# Reading a minibinder's interface with a zinc beta ribbon protein

The target is a bacterial recombinase zinc beta ribbon domain-containing protein: MILGKCPYCSDGNVEVRDKEVSGKKVKLYACSNAHWKTEDGELFELRDDASCEFRIWQNALGKYGKWLTYKEVRELLENETIEVELLSKKYGKKVYYKKFITLNPEYGVSVIWD

The starting design is a 92-residue minibinder: LLEAFKREIREAAEEFRRATDKGEKRRIRRRIMELFVAAIYFGYDDLHDVVREVMEVLGITRIQFNDFLIIAMLKMSEEDHKEIYEEVKRRQ

Structure prediction before any mutation:
Amino acid sequence: MILGKCPYCSDGNVEVRDKEVSGKKVKLYACSNAHWKTEDGELFELRDDASCEFRIWQNALGKYGKWLTYKEVRELLENETIEVELLSKKYGKKVYYKKFITLNPEYGVSVIWD
Amino acid sequence: LLEAFKREIREAAEEFRRATDKGEKRRIRRRIMELFVAAIYFGYDDLHDVVREVMEVLGITRIQFNDFLIIAMLKMSEEDHKEIYEEVKRRQ
Repeated sequence: MILGKCPYCSDGNVEVRDKEVSGKKVKLYACSNAHWKTEDGELFELRDDASCEFRIWQNALGKYGKWLTYKEVRELLENETIEVELLSKKYGKKVYYKKFITLNPEYGVSVIWD
Repeated sequence: LLEAFKREIREAAEEFRRATDKGEKRRIRRRIMELFVAAIYFGYDDLHDVVREVMEVLGITRIQFNDFLIIAMLKMSEEDHKEIYEEVKRRQ
């Protein structure tokens, strides 16, 4: 399944990849030109035949209680920045925020804090 | 409690440096990531300095660190977070 064009390479598309880690299922939204290898399922190395490293883990914002949907990733790829609802814990307080998130070449996505 | 988490992470990083057995190193790095996840879960997330230190000790990139953290978050139960929190609190 293709979600949109890769923002960081000329000919890649961001696709959905199903992953399983220690019996836990998660999706990886990855550029079609990005491929990794791992011996232990914890440390990933980019393969020599990969020409891109862009990806977004479905649970990249999991520390804010947010798992990214296909729709949200499509919108992010179309608009670079979208608004989402996050749960933030600071010093024992739970606070719900609407925040903008944006594409990030290193982490896939990051939160814009003001 | 933030400084207690940082101390525990730094101690584990030194244990990783000293370890020579591959299985022991994997266990220690997993413990390091569990400490990060627990700290973040309870809101003690001002960890920039220890992140840089751990990346250097483990010989990994920022992307690899992020992957590792995300995987650890996926694996850890709420009870796992609490156990680590209470242990760190007890040891400070």

The target site combines nonpolar and aromatic side chains (V21, V26, L43, F44, W57, W67, Y107) with charged ones, including R55, E106 and an acidic loop carrying E39, D40 and E42. The binder meets it mainly through helix 4, with helix 2 reaching the acidic loop. All structures and outcomes here come from computational prediction, and none has been measured experimentally.

## The acidic loop and its neighbors

Q: How do R30G in binder helix 2 and I63Q in helix 4 affect the starting design?

A: They bring a predicted gain, and both are kept. Glycine gives up a salt bridge to target E42, while binder R26 picks up target D40. Position 63 shifts from target E106 to R55. Glutamine may suit these charged surroundings better than isoleucine, but neither replacement is tested alone.

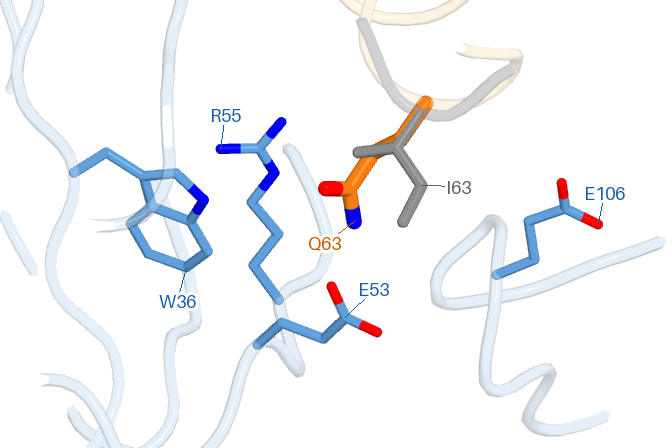
I63Q is shown with target E53, R55 and E106, the old side chain in gray, the new in orange and the target in blue. Only one of the repeated predictions is pictured each time, with dashes for its possible hydrogen bonds; the discussion ignores those that don't recur across predictions.

Q: What follows from R29P in helix 2 and I71W in helix 4?

A: A large predicted loss follows, and neither is kept. Proline removes salt bridges to target D40 and E42 and may disturb its helix. Tryptophan reaches target L43, F44 and W57, but binder D67 loses contact with F44, which suggests crowding.

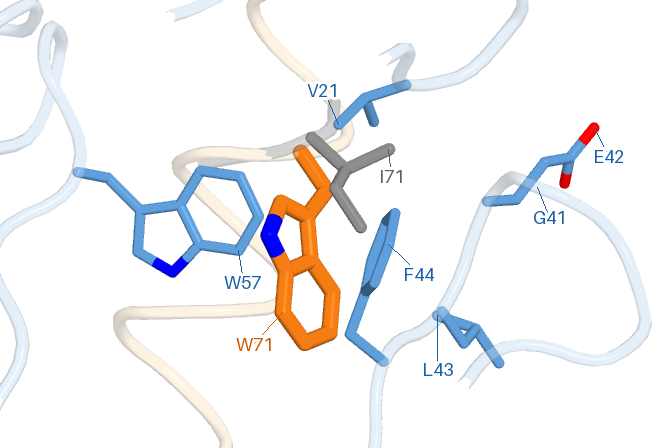
I71W is shown among target V21, L43, F44 and W57.

Q: How do R26K and Q64R compare with the best design so far?

A: The predicted loss is large. Binder positions 26 and 64 still touch target D40 and L43, respectively, but lose their hydrogen bonds to the backbone of target D40 and F44. Such bonds need precise geometry, though either replacement could be responsible.

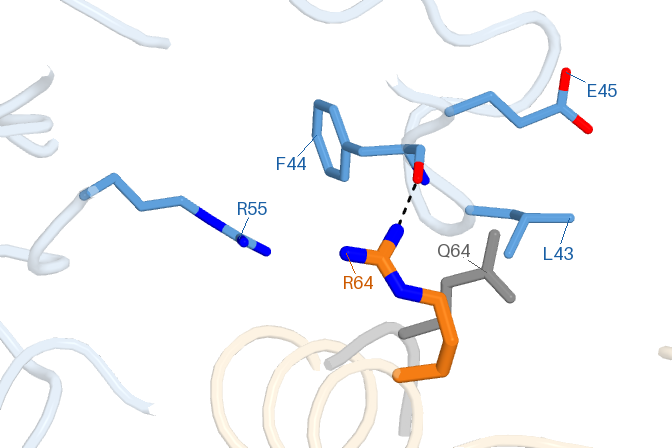
Q64R appears beside target L43, F44 and E45.

## Helix 4 along the target's aromatic residues

Q: What happens with G30R in helix 2 and I70Y in helix 4?

A: The pair gives a predicted gain and is carried forward. R30 restores the salt bridge to target E42. Y70 keeps isoleucine's contact with target W57 and the backbone hydrogen bond to N59, and also reaches A60. Both charge pairing and the ring's broader surface plausibly help.

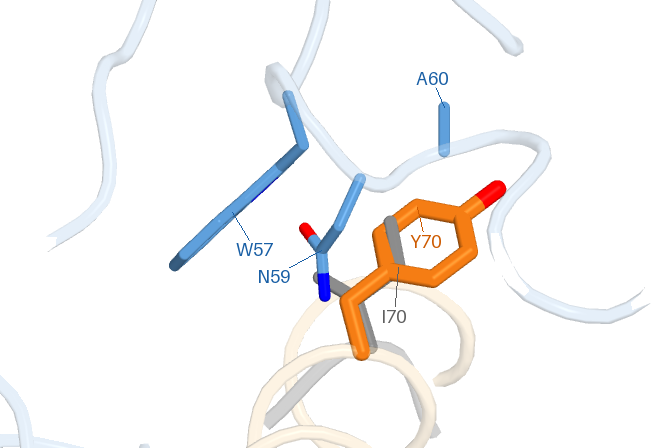
I70Y is drawn with target W57, N59 and A60.

Q: Where do F68S and Y70D, both in helix 4, leave the design?

A: They leave it with a large predicted loss. Serine trades packing against target E42 and L43 for a hydrogen bond to the E42 backbone. Aspartate gives up tyrosine's contacts with target W57 and A60. Removing both rings probably leaves nonpolar surface poorly covered.

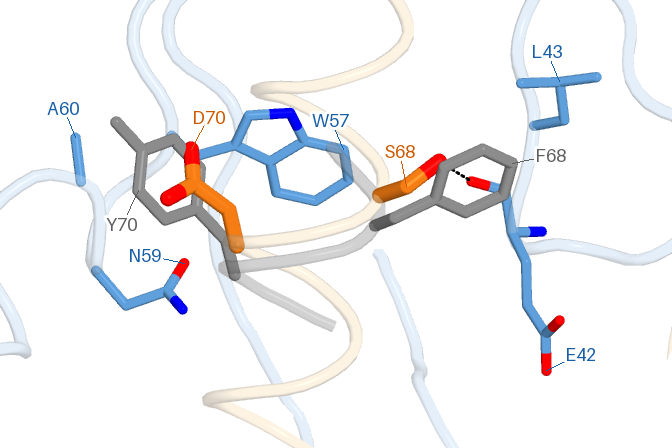
Y70D and F68S are shown with target E42, L43, W57 and A60.

Q: What do N66L and F68Q do in the same helix?

A: They yield a predicted gain and join the best design so far. Leucine rests against target Y107, which asparagine only grazed, and its nonpolar surface may suit that ring. Glutamine retains phenylalanine's contacts with target E42 and L43, so position 68 apparently need not be aromatic.

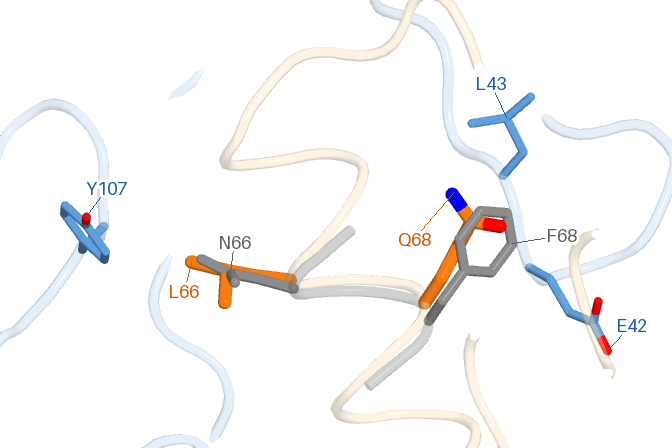
F68Q and N66L appear with target E42, L43 and Y107.

Q: How does the design respond to Q63F and K75R, near opposite ends of helix 4?

A: The prediction is essentially unchanged, so neither is adopted. Phenylalanine touches more of the target, including F54 and Y107, but forfeits hydrogen bonds to R55 and the P105 backbone, perhaps an even trade. Arginine preserves the salt bridge to target E42 while losing contact with V21.

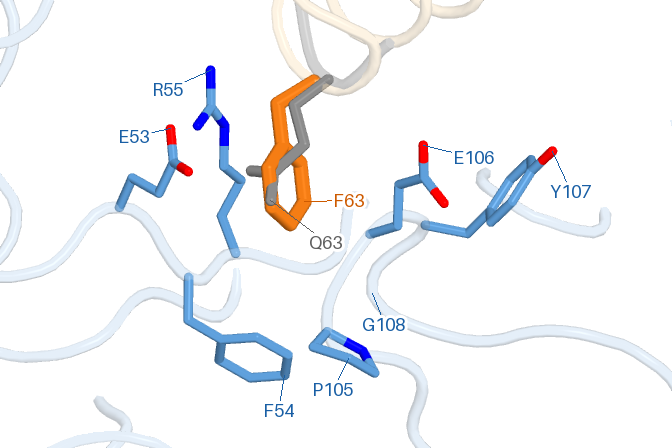
Q63F is shown amid target F54, R55, P105, E106 and Y107.

Q: What comes of pairing Q64M with Y70D?

A: This design shows a large predicted loss. Methionine lies against target L43 and E45 but lacks glutamine's hydrogen bond to the F44 backbone. Aspartate still touches target W57 but loses the packing and hydrogen bond at A60, again suggesting that a small acid substitutes poorly for tyrosine.

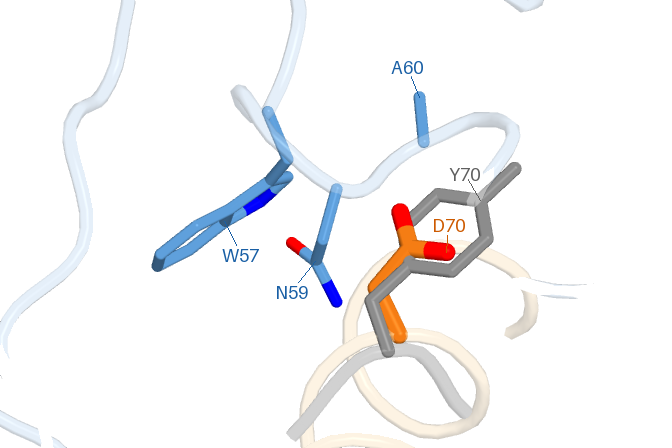
Y70D is drawn beside target W57, N59 and A60.

Q: What is the effect of R62V and D67L in helix 4?

A: The effect is a large predicted loss. Valine stays against target E106 and Y107 without arginine's salt bridge and hydrogen bond. Leucine touches target V21, F44 and W57, but cannot reproduce aspartate's salt bridge to R55 or hydrogen bond to W57. Nonpolar contact seems insufficient to replace these polar pairings.

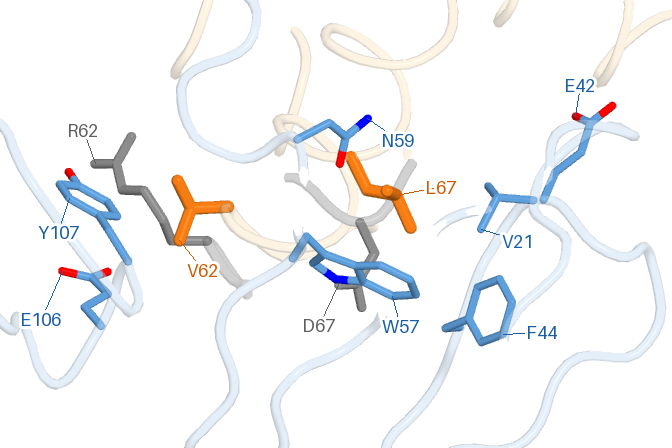
D67L and R62V appear with target F44, W57, E106 and Y107.

## The ends and middle of helix 4

Q: How does a design with Q64K and L74V fare?

A: It is predicted to be about level, and the best design so far stays. Lysine exchanges the hydrogen bond to target F44 for a salt bridge to E45, which may compensate. The shorter valine touches target K24 and V26 but no longer reaches V21, N59 or W67.

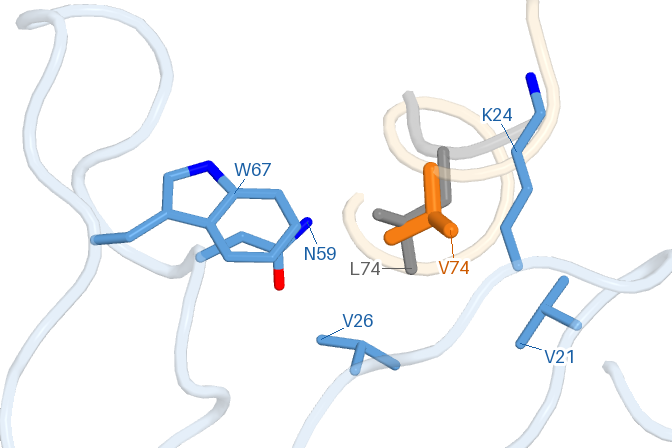
L74V is shown with target V21, K24, V26 and W67.

Q: What do Q68N and Y70E bring?

A: Together they bring a large predicted loss. Asparagine, shorter than glutamine, keeps target E42 but loses L43. Glutamate touches target W57 and hydrogen bonds to N59, yet loses A60. An acid at position 70 again looks unsuitable, although it never comes without a second replacement.

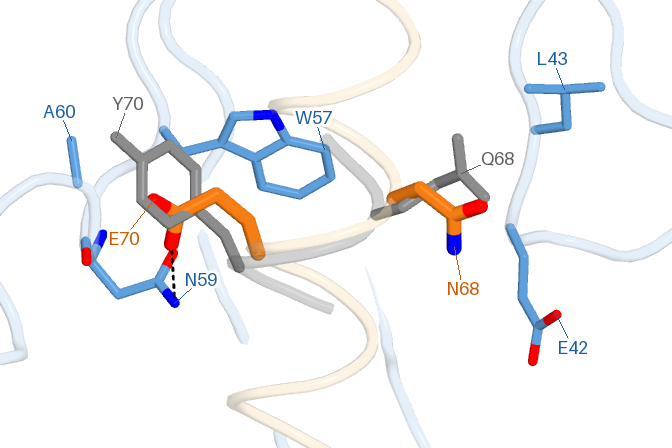
Y70E and Q68N are drawn with target E42, L43, W57 and A60.

Q: What happens when D67M accompanies I71S, one helical turn away?

A: The predicted loss is large, and the binder cannot be placed reliably, so its new contacts are unknown. Methionine lacks the charge that paired with target R55, and serine offers little of the nonpolar bulk that met target V21, F44 and W57. Either could undermine the middle of the interface.

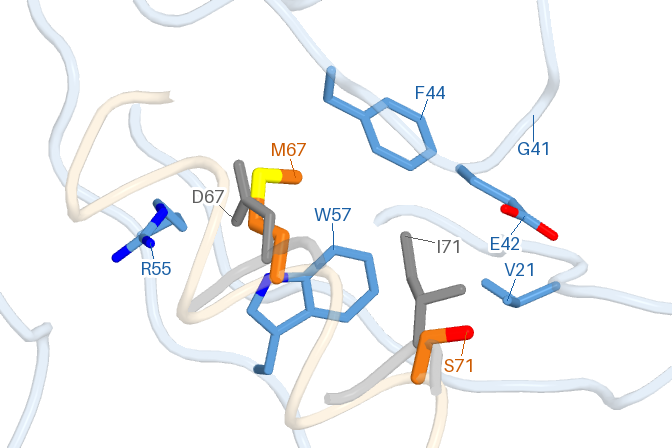
D67M and I71S appear with target V21, F44, R55 and W57.

Q: How do R62D and Q68V change the prediction?

A: They produce a predicted loss. Aspartate puts a negative charge near target E106, where arginine made a salt bridge, so repulsion is a likely contributor. Valine keeps contact with target L43 but not E42.

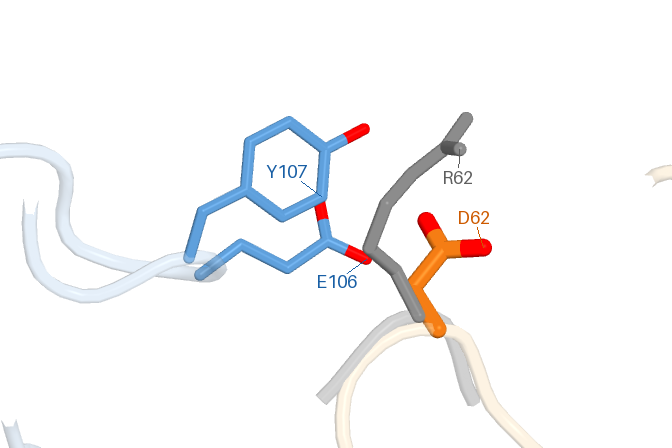
R62D is shown next to target E106 and Y107.

Q: What results from L66F and L74F?

A: A predicted loss results. F66 lies against target Y107 as leucine did. F74 still meets target V21, V26 and W67 but loses N59 and the backbone hydrogen bond to K24. Binder R62 also loses its hydrogen bond to target Y107, so the bulkier rings may shift the helix.

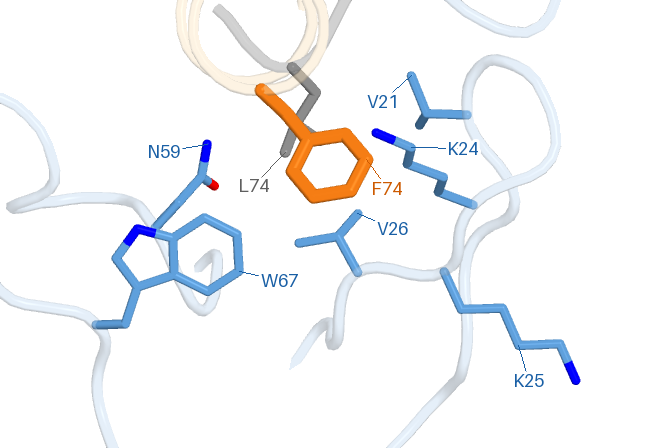
L74F is drawn among target V21, K24, V26 and W67.

## Around target R55

Q: Where do K22E in helix 2 and Q63A in helix 4 lead?

A: They lead to little predicted change and are not kept. Glutamate loses lysine's salt bridge to target E39. Alanine only brushes target R55 and E106, without glutamine's hydrogen bonds. The contacts do not explain why this costs so little.

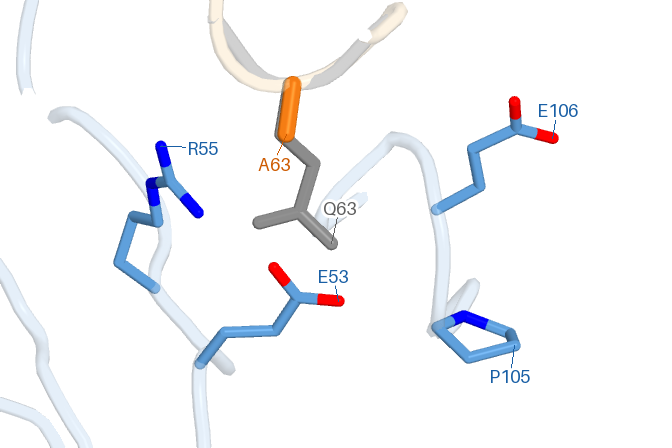
Q63A appears with target R55, P105 and E106.

Q: How do Q63I and D67K compare with the best design so far?

A: They give a large predicted loss, with no dependable placement of the binder. Isoleucine cannot make glutamine's hydrogen bonds, and lysine reverses the charge that paired with target R55. Since position 63 tolerates other nonpolar residues, D67K is the likelier cause.

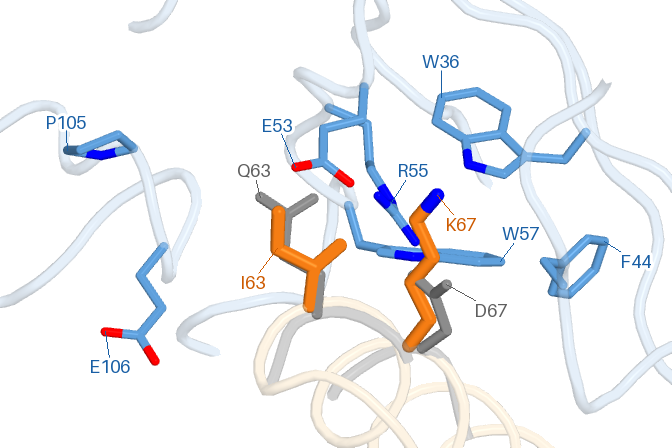
D67K and Q63I are laid onto the earlier design's pose, with target F44, R55, W57 and E106.

## What this target wants from a binder

The best design overall carries I63Q, N66L, F68Q and I70Y, a large predicted gain over the start: LLEAFKREIREAAEEFRRATDKGEKRRIRRRIMELFVAAIYFGYDDLHDVVREVMEVLGITRQQFLDQLYIAMLKMSEEDHKEIYEEVKRRQ

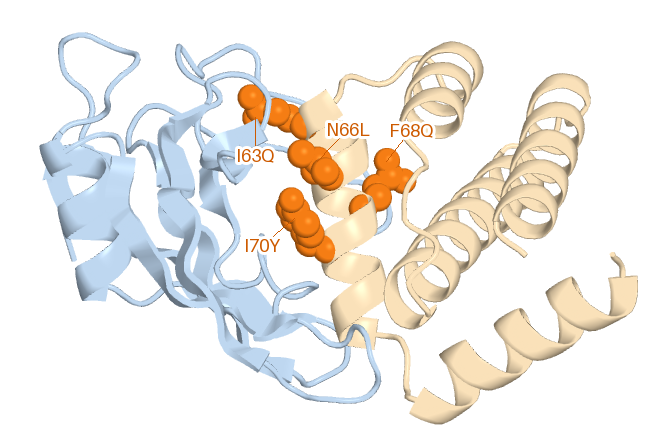
The whole final complex shows the target in pale blue, the binder in pale orange and side chains that differ from the start as orange spheres.

The predictions favor an interface centered on binder positions 67, 70 and 71, though paired replacements leave each one's share uncertain. They favor aspartate at 67 for target R55 and W57, tyrosine at 70 against target W57 and A60, and a medium-sized nonpolar residue such as isoleucine at 71. Around these, they favor arginine at 62 for target E106, leucine at 66 against target Y107, and a side chain at 68, such as glutamine, that reaches both target E42 and L43. Binder R29 and R30 complement the acidic loop.

Elsewhere the binder has more latitude. Position 63 accepts glutamine, phenylalanine or alanine, 64 glutamine or lysine, 74 leucine or valine, and 75 lysine or arginine. The predictions disfavor designs with an acid at 62 or 70, a nonpolar or basic residue at 67, tryptophan or serine at 71, proline at 29, R26K together with Q64R, or phenylalanine at both 66 and 74.